The target was a DUF424 family protein from Thermofilum, or possibly one domain of it: MPASNFLVTEGEVSLILRVHREQGYTIVAICDKELLGRTIVQGDLQLHISEEFFAGDEVDAHDVREIAERISTADSVVAFGEKACKALQRIYPSVSEAVVTVGGVPHVQVFRTLIE

The starting binder was a nanobody (VHH) of 126 residues: QVQLVESGGGLVQAGDSLRLSCAASGRAFSLYPMAWFRQAPGKEREFVAAIWLNGIGIYYADSVRGRFTISKDNAKNTVNLRMNSLKSEDTAIYYCAAGLATNILKYRDESDYAYWGQGTQVTVSS

The site was built largely from β-strands. It included a strand spanning the target's L45 to H48, the acidic loop residue D44 just before it, and a hydrophobic surface formed by F53, F54, V78 and F80. E22, Y25 and I27 offered a mixed polar and nonpolar patch, and V100, V102, H107, Q109 and F111 extended the site. Residues are numbered sequentially along each chain, without an antibody numbering scheme.

At the outset, the binder's CDR1 met the patch around Y25. CDR2 paired its backbone with the target's Q46 and H48 and covered the hydrophobic surface, while CDR3 reached L45, V100, H107 and D44. All structures and effects described here came from computation, and none was measured in an experiment. Each candidate was made from, and compared with, the best design so far, called the reference.

The first candidate combined G57I and Y59E in CDR2 with N103L in CDR3, and was predicted to impair binding severely. In the reference, G57 had grazed the target's L45 and Q46, Y59 had rested on L45, and N103 had touched V100. The candidate could not be placed reliably on the target, so its contacts were unknown, and this result alone could not single out any one mutation.

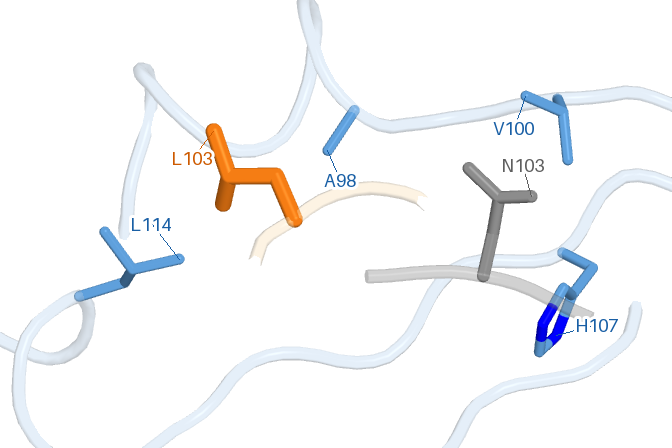
N103L near the target's A98, V100, H107 and L114, with the candidate laid onto the reference pose; in the close-ups the old side chain is gray, the new one orange and target residues blue. These views use one predicted model apiece and draw its polar contacts as dashes; the text goes by what most predictions agree on, which may be fewer bonds.

I104T, in CDR3, was predicted to impair binding. The isoleucine had nestled against the target's L45, L47 and H107, with its backbone hydrogen-bonded to H107. No dependable pose emerged for the threonine version. Threonine keeps the β-branch but is smaller and carries a hydroxyl, which probably made it a poor partner for the target's leucines.

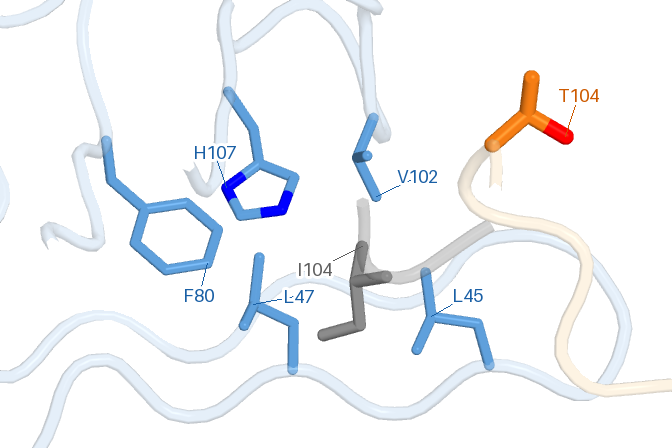
I104T laid onto the reference pose, with the target's L45, L47, F80, V102 and H107.

Replacing a CDR3 tyrosine through Y107S left predicted binding essentially unchanged. Y107 had lain against the target's D44 and hydrogen-bonded to it, whereas serine made no lasting contact. The tyrosine therefore seemed dispensable, perhaps because the binder's R108 also engaged D44. The reference was kept.

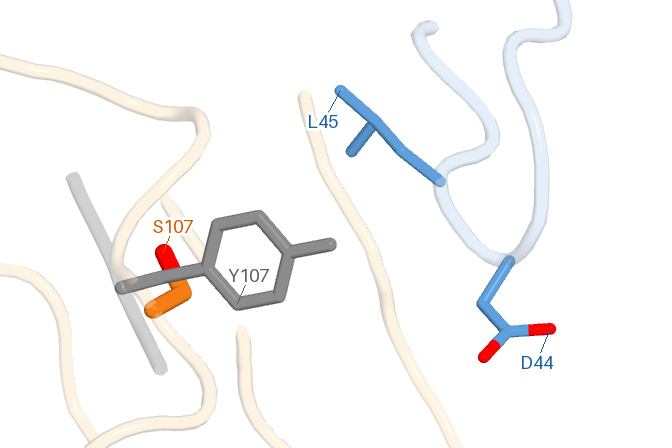
Y107S beside the target's D44 and L45.

N103L on its own was predicted to impair binding severely. The asparagine had sat against the target's V100, and with leucine the complex again had no trustworthy arrangement. This mutation was enough to account for the first candidate's result, leaving the effects of G57I and Y59E unresolved. A nonpolar neighbor had evidently not made leucine suitable, although the contacts did not reveal why.

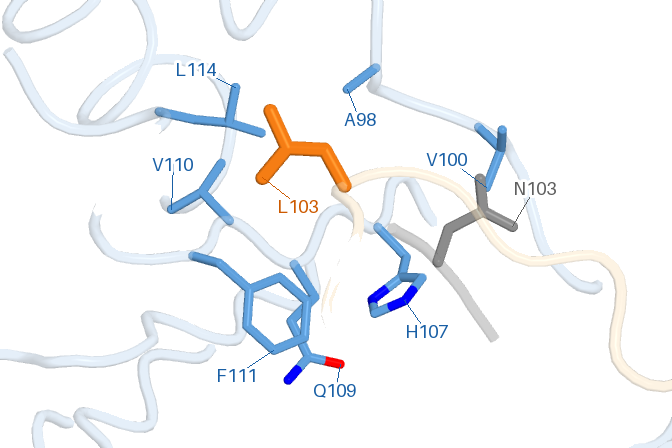
N103L laid onto the reference pose, with the target's A98, V100, H107, Q109, V110, F111 and L114.

With Y107D, the prediction was for impaired binding. The position that had hydrogen-bonded to the target's D44 now carried a carboxylate of its own, and the pose became uncertain. Since serine had been tolerated, losing the ring was an unlikely cause. Repulsion between the aspartates fitted both results better.

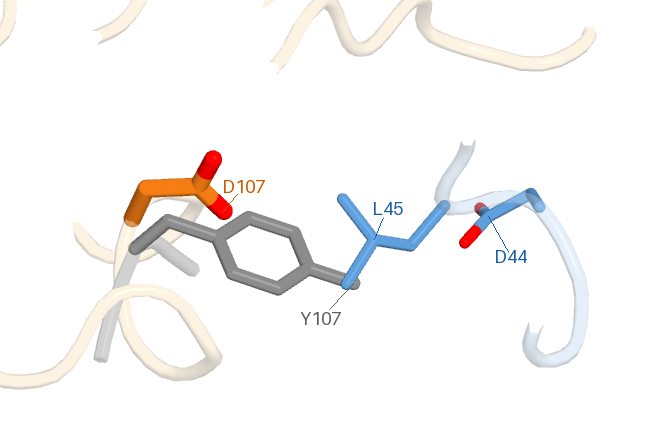
Y107D with the target's D44 and L45.

A28R, in CDR1, made no appreciable difference to predicted binding and was not retained. Alanine had touched the target's Y25, while the longer arginine lay against Q23. One modest contact appeared to have been traded for another, with no salt bridge to exploit the new charge.

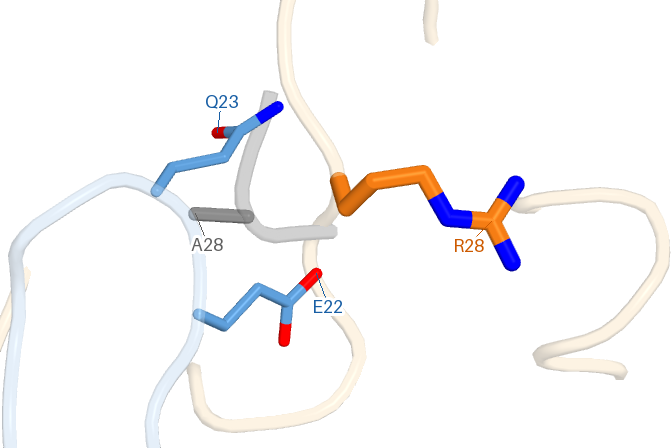
A28R near the target's E22 and Q23, with the reference binder laid onto the new pose.

G57A was predicted to improve binding greatly, and this candidate became the reference. The local change was small: glycine had brushed the target's L45 and Q46, and alanine did the same while also just reaching L47. More happened nearby. The binder's Y60 formed a backbone-to-backbone hydrogen bond with D44, Y59 came against that same residue, and I104 reached the target's F80.

Position 57 lay between the binder's I56 and I58, both paired with the target's strand. Alanine has fewer backbone conformations available than glycine, so it may have steadied this segment and allowed the pairing to extend.

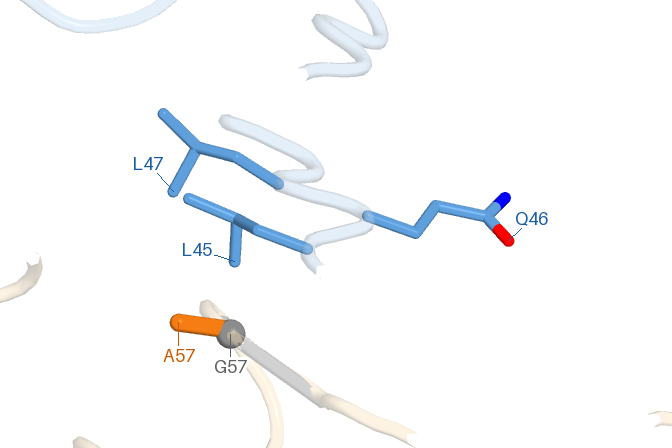
G57A alongside the target's L45, Q46 and L47.

Next door, I56V was predicted to improve binding further and was carried forward. Valine preserved the backbone hydrogen bond to the target's H48 and the contacts with F53 and F54. It also touched F80, which isoleucine had not done in the G57A reference. The binder's L53 regained contact with F53, although in CDR3 N103 drew away from the target's V100 and L105 from V102. Valine retains the β-branching that suits a strand, and being shorter by a carbon, it plausibly let CDR2 settle more snugly on the aromatic surface.

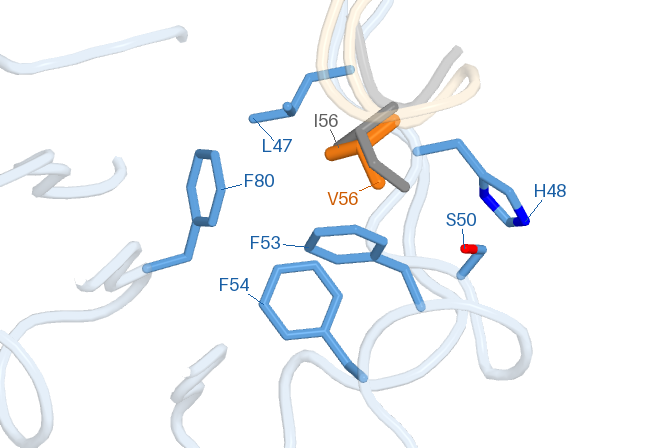
I56V among the target's L47, H48, S50, F53, F54 and F80.

Predicted binding stayed about level with S30G, and the reference stood. The serine, in CDR1, had hydrogen-bonded to the target's E22, whereas glycine used its backbone to bond to Y25. The replacement interaction may have offset the loss.

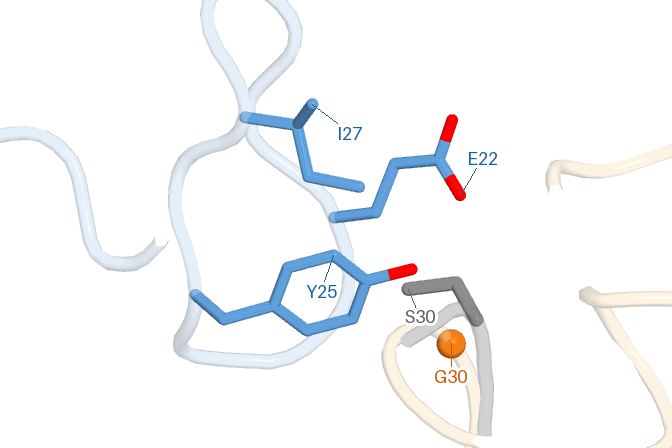
S30G with the target's E22, Y25 and I27.

The CDR3 mutation L105V was predicted to impair binding sharply. Leucine had pressed against the target's V100, but valine only skimmed Q42, T101 and V102. The binder also lost the backbone bond from Y60 to D44 and the contact between I104 and F80, both gained with G57A. Shortening had suited position 56, but here the reach of leucine seemed necessary to seat the loop and support contacts beyond it.

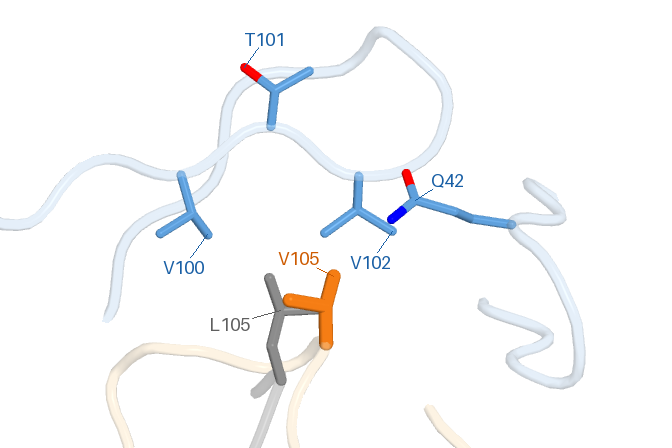
L105V near the target's Q42, V100, T101 and V102.

Together, L31K, L53M and R108K had little net effect on predicted binding and were set aside. In CDR1, lysine kept the contact with the target's Y25 but gave up I27. In CDR2, methionine preserved the contacts with F53 and V78 and added F80, while in CDR3 lysine maintained the salt bridge to D44. The latter two mutations conserved the chemistry of their positions, though gains and losses within the group could have cancelled.

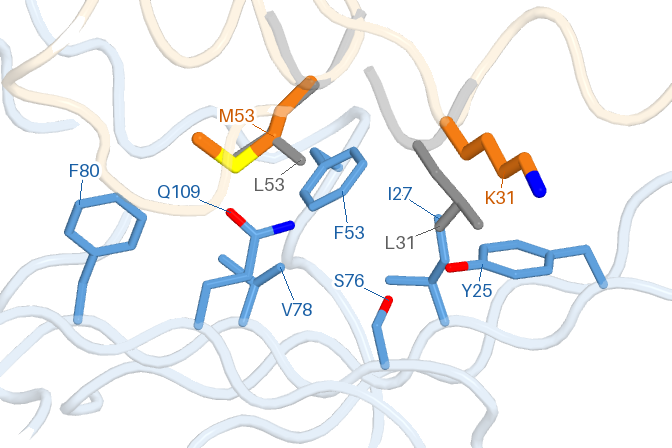
L53M and L31K with the target's Y25, I27, F53, S76, V78, F80 and Q109.

Y59F, which removed only a hydroxyl, was predicted to impair binding severely. Tyrosine had touched both D44 and L45 of the target, whereas phenylalanine kept L45 alone. A new contact between the binder's R27 and the target's Q23 did not compensate. The hydroxyl may have suited the polar surroundings of D44, but it had shown no hydrogen bond to the target, and the contacts did not fully explain so large an effect.

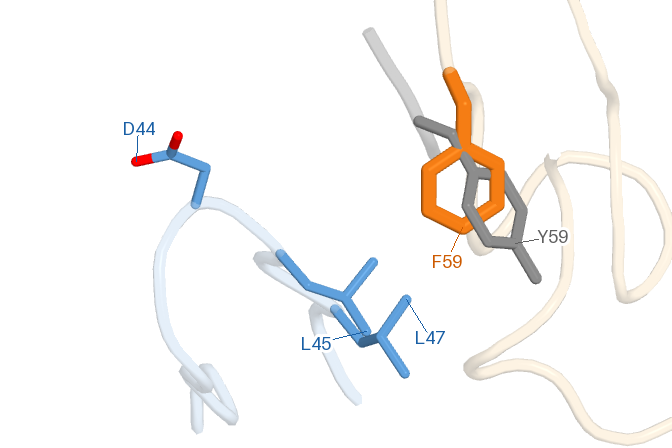
Y59F beside the target's D44, L45 and L47.

For L53R, the computed outcome was a large impairment of binding. Arginine formed a salt bridge with the target's E22 and stayed against F53, but abandoned V78. Elsewhere in the binder, R65 came to touch D44, while V56 lost the target's F54, I104 lost F80, and Y107 lost its hydrogen bond to D44. A charged group on this hydrophobic surface apparently disturbed more than the salt bridge could repay.

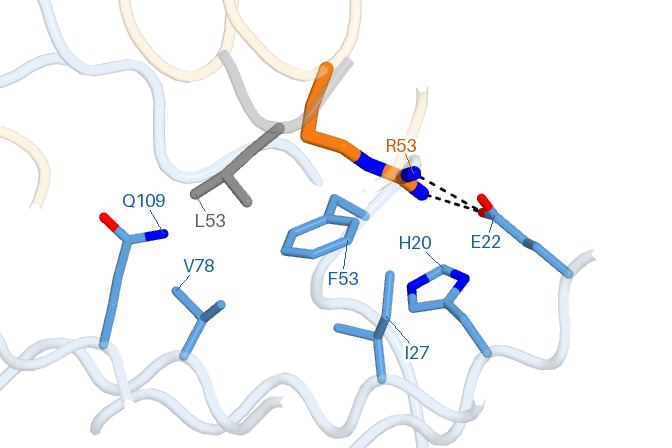
L53R among the target's H20, E22, I27, F53, V78 and Q109.

A candidate carrying L31R, L53W and I58T was predicted to impair binding. Like lysine, arginine at 31 kept the target's Y25 and lost I27. Tryptophan at 53 touched I27, F53 and Q109 and hydrogen-bonded to Q109, but left V78, while threonine at 58 preserved the backbone pairing with Q46. The binder's N54, V56 and A57 made new or closer contacts with F53, L47 and L45, respectively, yet A28 parted from Y25 and V56 from F54. The bulky indole might have displaced CDR2, although its effect could not be separated from those of the other mutations.

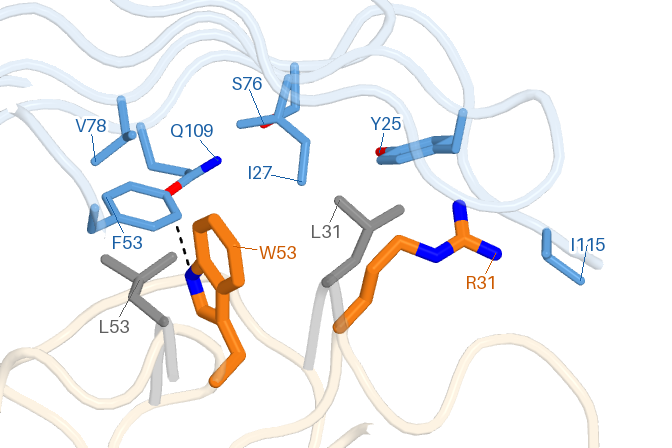
L53W and L31R with the target's Y25, I27, F53, S76, V78, Q109 and I115.

The combination of A28T, L31E and P33K, all in CDR1, was predicted to improve binding and became the reference. Where leucine had offered only nonpolar contact with the target's Y25 and I27, E31 hydrogen-bonded to Y25, S76 and Q109 while still lying against I27. T28 gave up the contact that alanine had made with Y25, and position 33 had no persistent target contact before or after.

Around them, the binder's F29 came against Y25, and the backbones of S30 and A101 bonded to E22 and Q109, respectively. Y59 lost its contact with D44, so that contact alone was unlikely to explain the earlier Y59F result. A carboxylate among hydrogen-bond donors was an attractive reason for the gain, but removing the proline could also have reshaped the loop, and none of these mutations was tested alone.

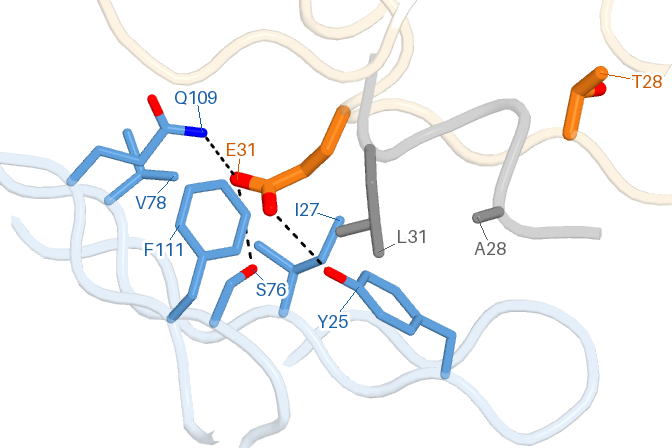
L31E and A28T with the target's Y25, I27, S76, V78, Q109 and F111.

F29K was predicted to impair binding and was not kept. Lysine still lay against the target's Y25, as phenylalanine had. In CDR2, however, the binder's L53 lost both F53 and V78, and new contacts from N54 to F53 and from Y59 to D44 did not make up the difference. The aromatic ring may have helped hold CDR1 and the neighboring CDR2 in position.

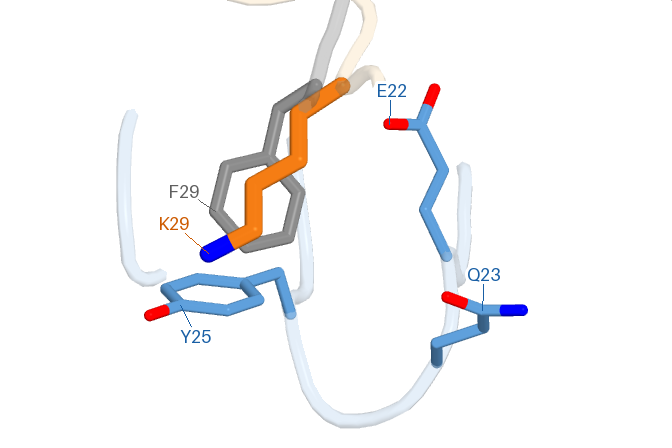
F29K near the target's E22, Q23 and Y25.

The best design overall carried A28T, L31E, P33K, I56V and G57A. It had a confidently modelled interface and was predicted to bind far better than the starting nanobody.

Its sequence was: QVQLVESGGGLVQAGDSLRLSCAASGRTFSEYKMAWFRQAPGKEREFVAAIWLNGVAIYYADSVRGRFTISKDNAKNTVNLRMNSLKSEDTAIYYCAAGLATNILKYRDESDYAYWGQGTQVTVSS

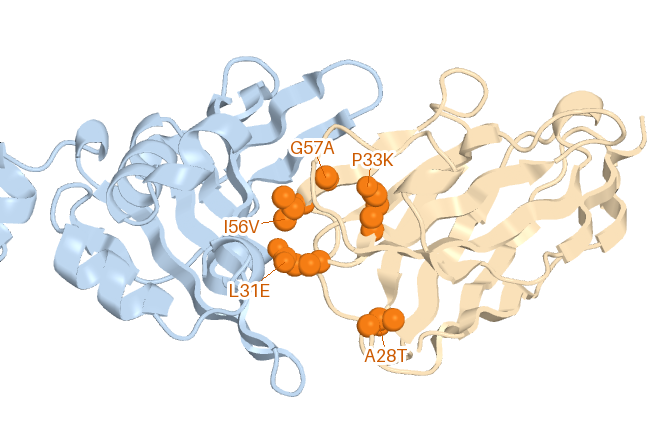
The whole final complex, with the target in pale blue, the binder in pale orange and the side chains that differ from the start as orange spheres.

For this target, the predictions favored a CDR2 segment paired along the exposed strand, with the backbones of the binder's V56, I58 and Y60 bonded to the target's H48, Q46 and D44. They preferred alanine to glycine at 57, compact valine at 56 against F53, F54 and F80, and a medium-sized nonpolar residue at 53, either leucine or possibly methionine. In CDR3 they favored the hydrophobic bulk of I104 and L105, along with asparagine at 103. Around the target's D44, the preferred design offered positive charges from R65 and R108 and kept Y59 nearby on L45. In CDR1 it kept aromatic F29 against Y25 and placed E31 among Y25, S76 and Q109, although the support for glutamate came only from a combined change.

The predictions disfavored arginine at the binder's position 53, lysine at 29, aspartate at 107, leucine at 103, threonine at 104, valine at 105 and removal of the Y59 hydroxyl. Positions 28 and 30 were more forgiving, as was 107 when given a neutral serine. Throughout, the predictions tended to reward side chains that preserved the strand pairing and hydrophobic fit, and a new salt bridge or hydrogen bond did not make up for disturbing them.